Side-chain requirements of an antibody Fv modelled against a HAD hydrolase

The surface of the HAD hydrolase covered by this antibody Fv centres on a helical stretch that runs from mostly nonpolar residues to polar ones. Beside it lie hydrophobic side chains from neighbouring strands, bordered by loops that carry charged groups. The structures and binding effects described here all come from prediction rather than measurement, and are best read as plausible estimates.

The target sequence is: MSEDSSDWVGVDFDSTLAYLDEWQGKFHLGKPIPAMVAFVRSLLEQGKEVRVMTARVCPDPDYTEEELEEIHRLIEDWTEEHIGTRLSATCMKDRYMIALFDDKAFHVTPNTGIVHIPEDE

The starting Fv is: VH: EVQLVQSGAEVKKPGASVKVSCKASGYTFTDHYMHWVRQAPGQGLEWIGGIEPEEGFIIYRRKFQGRVTMTADTSTSTVYMELSSLRSEDTAVYYCAREDKYSLDYWGQGTLVTVSS VL: DVQVTQSPSSLSASVGDRVTITCRSSQSHSSKSASKFLSWYLHKPGKAPQLLIYEASNRASGVPDRFSGSGSGTDFTLTISSLQPEDFATYYCMQYFLHILTFGQGTKVEIK

Predicted complex (target, then binder):
């Protein structure tokens, strides 16, 4: 019933939650990927906290603070529209992130140095 | 009244593929994940993977990644599991099971797959 | 990653005995109390597994009240208060995490 209120699940945005073919600028967000949206909804129904883990919200010397706030708002609005719940965005993981879903990640077997690279089949 | 009815037993040679079906009835098919679990002779229950049947989200246990394919057909309320590059250690009874309340509440009758040369 | 260990691996008992089986999950997931993510199953040769207990302590429909579950965190217990002839079987716990399922290795309950 009750969950540890600190724990969260990270989900990448581009190519994971939303389609990305070509970069069309920092303010353009792709269409939702239906299977990933359904999966995130199921986690929310279980009581998990989910955050969008994305480089889009990373501080950048060429971005104004106002632009970064707009990017955060665009992602939050996108999640409200397509998932049904406003999700926070972050570019940082902390010790409370219990899982990450990301198209650019390779799994590492803990404490072994063994990296799992997807098969070429 | 919930029923999961699986396809019949299969005998295969090493290197072949097998496709097992699981037809669901008595509930709203798209409301529940479906899982596949197997038991080899003298072994415990082993989870293979799961599928969300409406949008097609799939999770495979890592050991089966690359050899297993799960699909769902909402028009017939049927899930399928195909296992390729069969080995003798894949000899097992394969079960489909419905997810509900973080558990597997209904199970198919099981499908024996025998892999022998 | 997630390991689920049952204890004992097997036991011998007589009809009428009180039987206790334990299940311990690894700490590869967070240490939060997650009692709703642990379930127990009964399995007999030639039959499909049967759900006994869901969410650590709730009996599934049709399951006799001699079966009870308890526990929290990483440690869980299935108790059979008075073993019946039909209860000689193999018992499994299962941990649920983000639609990922992990079974314990099983506990075989045999006639003494």

Residues are numbered sequentially along each chain, not by an antibody scheme. The prefixes H: and L: mark the heavy and light chains, and target residues have no prefix. Each mutant is built on, and compared with, the best design so far, called the reference.

The first mutant, H:F57M, alters a CDR-H2 phenylalanine that rests against Ala35, Met36 and Phe39 on the target helix. Predicted binding is reduced, and the starting design remains the reference. The mutant cannot be placed reliably on the target, but a flexible methionine probably covers this nonpolar patch less well than a flat, rigid ring.

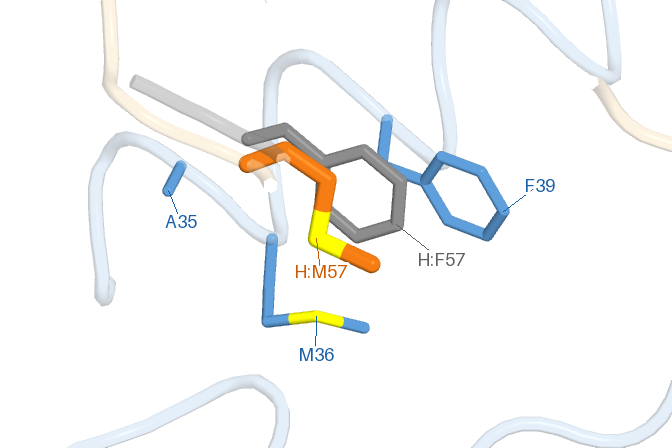
H:F57M beside target Ala35, Met36 and Phe39, with the old side chain in gray, the new one in orange and target residues in blue. In every panel, a dashed line is a polar contact in that particular model; some don't hold up in repeat predictions, and the text doesn't count them.

H:E54K reverses the charge of a CDR-H2 glutamate that has no persistent contact with the target. The substitution is predicted to strengthen binding and is carried forward. H:Lys54 makes no lasting contact either, so direct interactions do not explain the gain. The target is acidic overall, and a more favourable long-range attraction is one possibility.

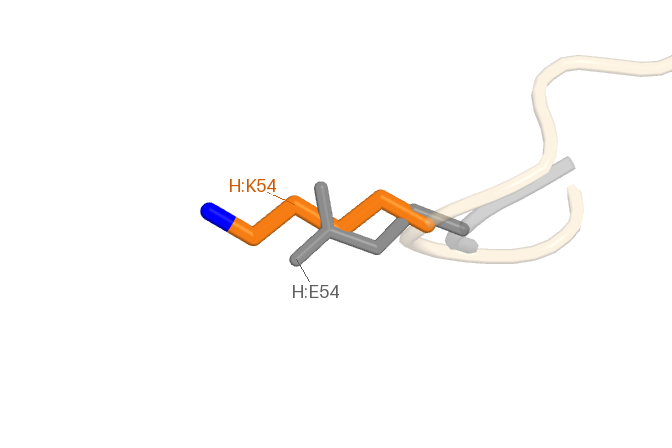
H:E54K, with no target residue near enough to be drawn.

In CDR-L3, L:L98P replaces a leucine nestled among target Val9, Leu43, Lys48 and Phe101. Predicted binding is greatly reduced, and no dependable model of the complex emerges. Proline presumably cannot reach as far into this largely hydrophobic site between helix and strands, and its constrained backbone may also distort the loop.

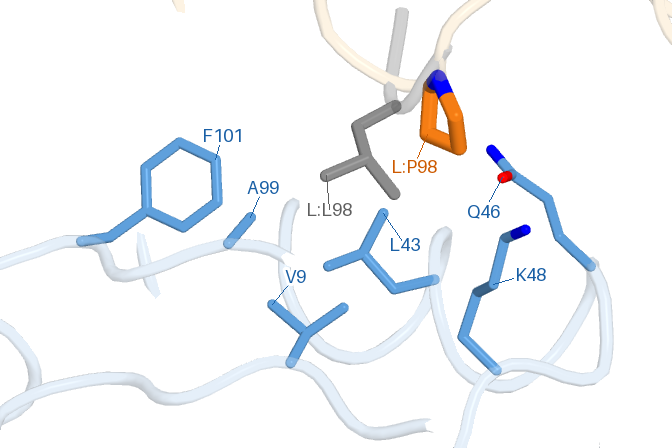
L:L98P laid onto the reference pose, with target Val9, Leu43, Gln46, Lys48, Ala99 and Phe101.

The adjacent residue, changed in L:F97I, lies against target Ile98 and Ala99. This mutant is predicted to weaken binding sharply, and its position on the target is uncertain. Isoleucine is also hydrophobic, so the site seems to depend on shape: a short, branched side chain may lack the reach and broad face of the ring.

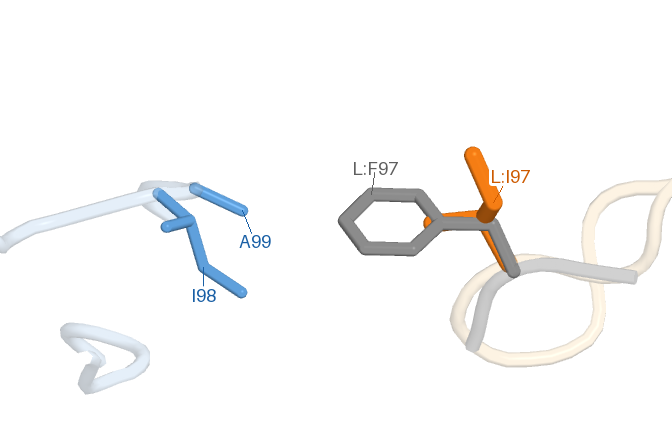
L:F97I with target Ile98 and Ala99.

L:Y96N changes a CDR-L3 tyrosine that leans on target Gln46 and forms a hydrogen bond with it. Predicted binding is strongly reduced, with no trustworthy pose to inspect. Asparagine can form hydrogen bonds too, but it is much smaller and probably leaves unfilled the space that the tyrosine occupies.

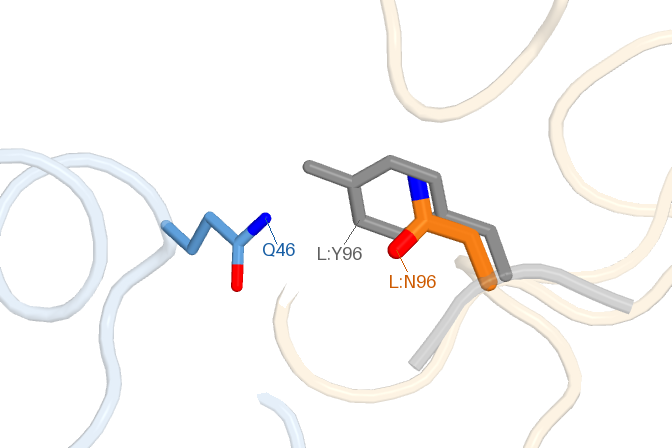
L:Y96N with target Gln46.

H:Y33W enlarges a CDR-H1 tyrosine that only grazes target Phe39 and Ser42. The substitution is predicted to diminish binding severely. The light original contact does little to explain this, and the mutant has no reliable bound structure. The larger indole may crowd the helix or the neighbouring antibody loops.

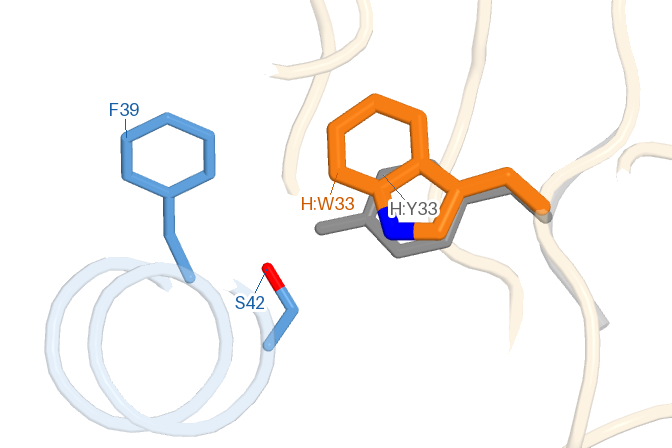
H:Y33W with target Phe39 and Ser42.

The double mutant L:S33V + L:F97I changes a CDR-L1 serine with no regular target partner, together with the phenylalanine that meets target Ile98 and Ala99. Predicted binding is greatly reduced, and the complex is poorly defined. Since L:F97I alone causes a large loss, it is sufficient to explain this one. The valine provides no evident rescue, and its own effect is unknown.

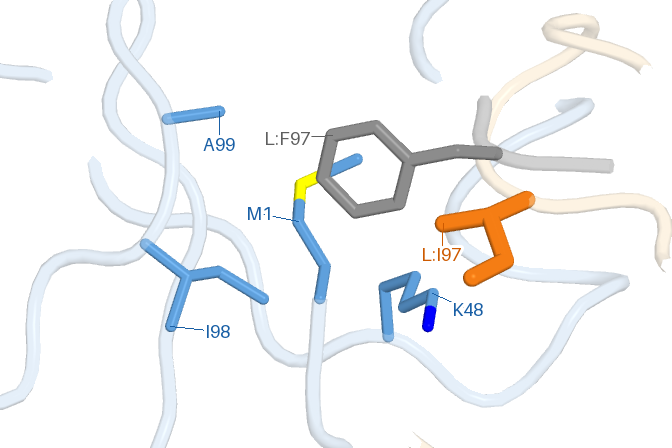
L:F97I in the double mutant, with target Met1, Lys48, Ile98 and Ala99.

H:P53L + L:F37Y replaces a CDR-H2 proline that makes no sustained target contact and a CDR-L1 phenylalanine that brushes target Lys48. Together they are predicted to boost binding, and both join H:E54K in the reference. H:Leu53 still has no steady partner, whereas L:Tyr37 lies against target Glu3 and forms hydrogen bonds with it and with the backbone of Gln46. Elsewhere, H:Phe57 exchanges target Met36 for Ala38, H:Ile59 meets target Phe39, and L:Tyr96 loses its hydrogen bond to target Gln46. The added hydroxyl is an attractive explanation, since it engages polar groups while preserving the ring. However, removing the proline could also reshape CDR-H2, and neither substitution is tested alone.

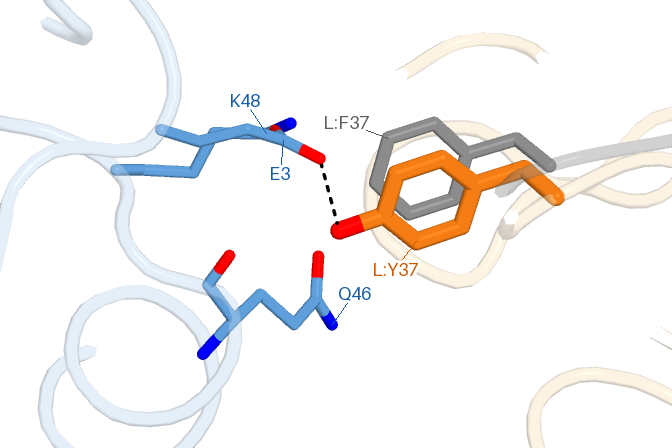
L:F37Y with target Glu3, Gln46 and Lys48.

L:K32L removes the charge of a CDR-L1 lysine in marginal contact with target Asp4. Predicted binding is reduced, so the lysine stays. The leucine only skims target Ser2. A positive side chain plausibly suits the acidic amino-terminal segment even without close contact, while leucine finds little nonpolar surface there to bury.

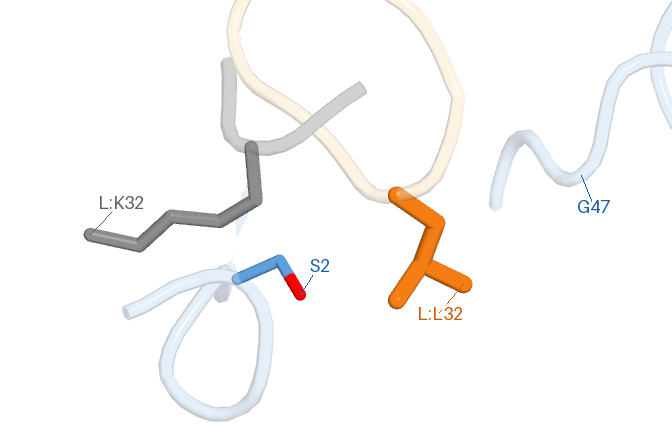
L:K32L with target Ser2 and Gly47, the reference binder laid onto the mutant pose.

H:F57L + L:S28V alters the CDR-H2 ring, which now covers target Ala35, Ala38, Phe39 and Ser42, and a CDR-L1 serine at the fringe of target Ile98. The pair is predicted to weaken binding considerably, and no credible pose results. Loss of the aromatic face would agree with the methionine result, although a contribution from the valine cannot be excluded.

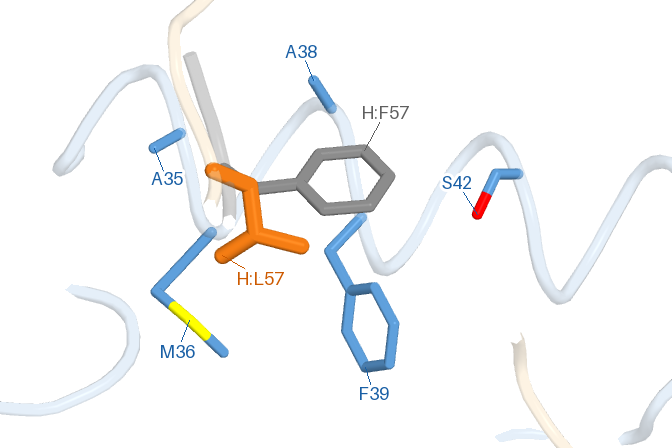
H:F57L with target Ala35, Met36, Ala38, Phe39 and Ser42.

L:Y96H returns to the CDR-L3 tyrosine, which in the current reference has only a glancing contact with target Gln46. Predicted binding is sharply reduced, and the mutant cannot be positioned with confidence. So slight a contact does not account for the loss. Because neither asparagine nor histidine can stand in for it, the large tyrosine ring may serve to support the conformation of the binding loops.

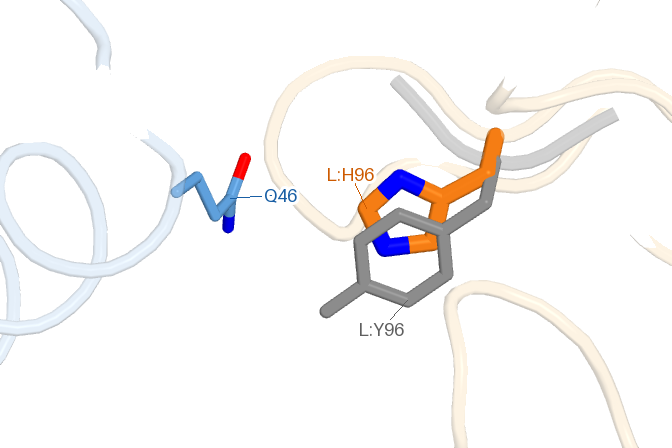
L:Y96H with target Gln46.

H:F57R puts arginine in place of the phenylalanine spanning target Ala35, Ala38, Phe39 and Ser42. It is predicted to diminish binding greatly, leaving the bound arrangement unresolved. This part of the helix is mostly nonpolar, and covering it with a charged group would probably cost hydration without supplying a salt bridge in return.

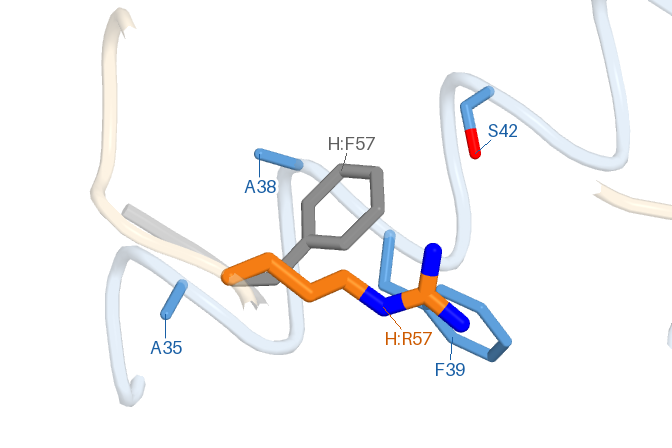
H:F57R laid onto the reference pose, with target Ala35, Ala38, Phe39 and Ser42.

L:S30N modifies a CDR-L1 serine that lightly touches target Asp4 and Asp7. Predicted binding is essentially unchanged, and the reference keeps its serine. The asparagine settles against target Ile98, but a polar amide probably gains little from a hydrocarbon neighbour. An added contact need not amount to a better interface.

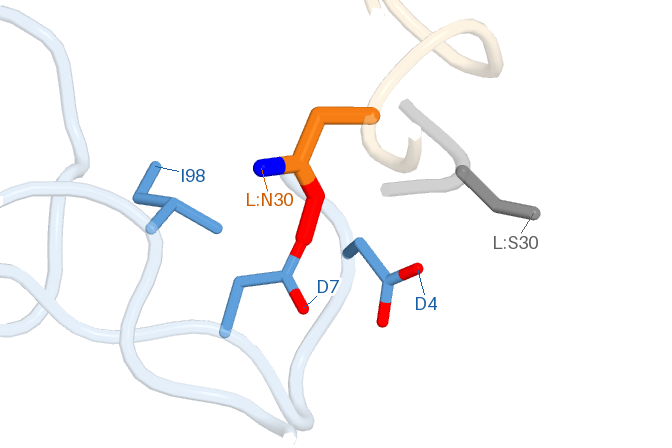
L:S30N with target Asp4, Asp7 and Ile98.

H:F57Y + L:H99L adds a hydroxyl to the ring over target Ala35, Ala38, Phe39 and Ser42, and replaces a CDR-L3 histidine that abuts target Phe39 and hydrogen-bonds to Ser42 and Gln46. Predicted binding is strongly reduced. H:Tyr57 retains the nonpolar contacts and forms a hydrogen bond with target Ser42, while L:Leu99 sits against target Phe39 and Ser42 without the histidine's hydrogen bonds. Depriving Gln46 of a polar partner is a likely cause, but the two substitutions cannot be separated.

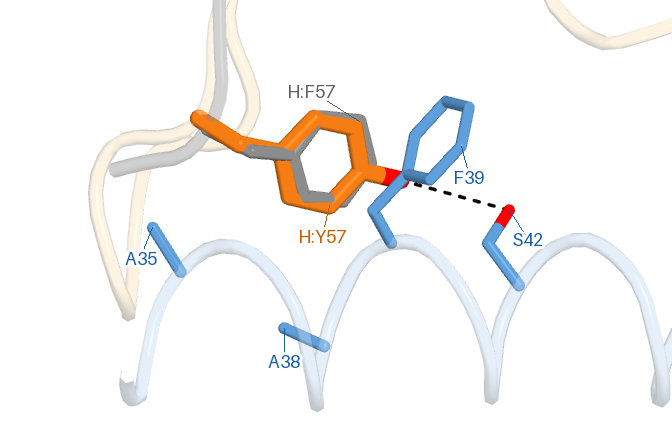
H:F57Y with target Ala35, Ala38, Phe39 and Ser42.

L:H99T changes only that histidine, the partner of target Phe39, Ser42 and Gln46. Predicted binding is improved, and this mutant becomes the reference. L:Thr99 keeps just the hydrogen bond to target Gln46. Meanwhile H:Phe57 shifts from target Ala38 back to Met36, and H:Ile59 leaves target Phe39. The histidine's other contacts thus appear dispensable, and a compact side chain that still satisfies Gln46 may let the loops fit the helix more comfortably.

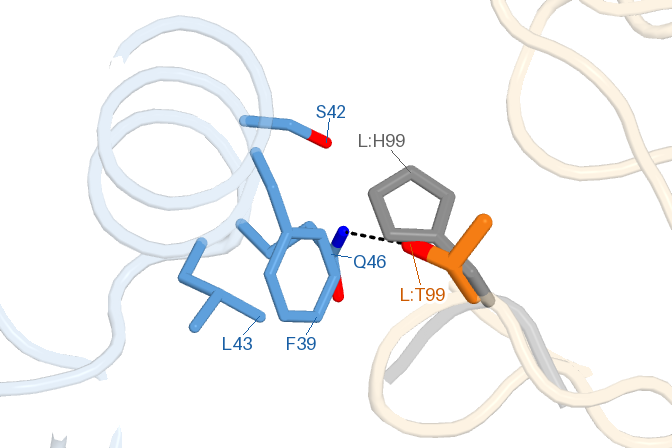
L:H99T with target Phe39, Ser42, Leu43 and Gln46.

L:S31Y + L:T99F introduces aromatic rings at a CDR-L1 serine lacking stable target contact and at the threonine bonded to target Gln46. The combination is predicted to weaken binding substantially. L:Tyr31 finds no consistent partner, and L:Phe99 presses against target Phe39, Ser42 and Leu43 with no bond to Gln46. H:Tyr33 gains a hydrogen bond to target Ser42, H:Ile59 regains target Phe39, and H:Phe57 moves from target Met36 to Ala38. As with leucine at L:99, nonpolar packing seems a poor exchange for the Gln46 bond, although here too a second substitution clouds the inference.

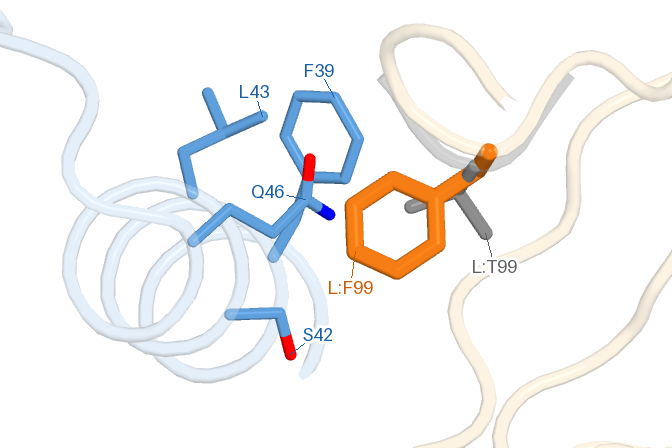
L:T99F with target Phe39, Ser42, Leu43 and Gln46.

The best design overall carries H:P53L + H:E54K + L:F37Y + L:H99T. Its predicted binding is greatly improved over that of the starting Fv, and its interface is modelled with moderate confidence.

Its sequence is: VH: EVQLVQSGAEVKKPGASVKVSCKASGYTFTDHYMHWVRQAPGQGLEWIGGIELKEGFIIYRRKFQGRVTMTADTSTSTVYMELSSLRSEDTAVYYCAREDKYSLDYWGQGTLVTVSS VL: DVQVTQSPSSLSASVGDRVTITCRSSQSHSSKSASKYLSWYLHKPGKAPQLLIYEASNRASGVPDRFSGSGSGTDFTLTISSLQPEDFATYYCMQYFLTILTFGQGTKVEIK

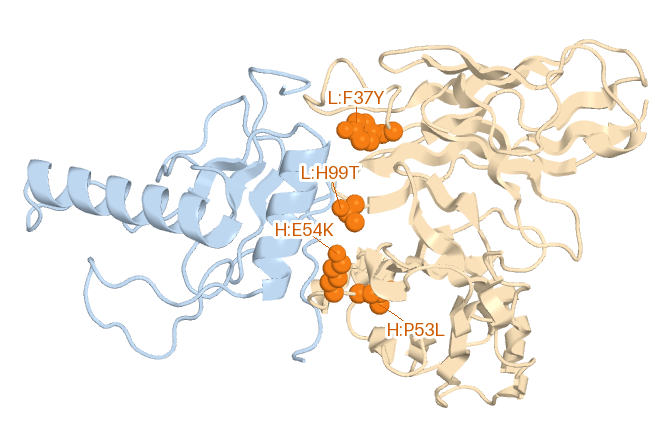
The final complex, with the target in pale blue, the binder in pale orange and the side chains that differ from the start as orange spheres.

The predictions favour a binder with three well-shaped hydrophobic anchors: phenylalanine at H:57 over target Ala35, Met36 and Phe39, phenylalanine at L:97 against target Ile98, and leucine at L:98 among target Val9, Leu43 and Lys48. At the polar end of the helix they favour hydrogen-bond partners for target Gln46, namely a small threonine at L:99 and a tyrosine at L:37 that also reaches target Glu3, the latter supported only in combination with H:Leu53. Tyrosine is preferred at L:96 and H:33 despite sparse contacts, as is lysine at the peripheral positions H:54 and L:32. They argue against exchanging the aromatic anchors for aliphatic or charged side chains, placing proline at L:98, shrinking L:Tyr96 or enlarging H:Tyr33 and, more tentatively, against a bulky nonpolar residue at L:99 that cannot hydrogen-bond to target Gln46.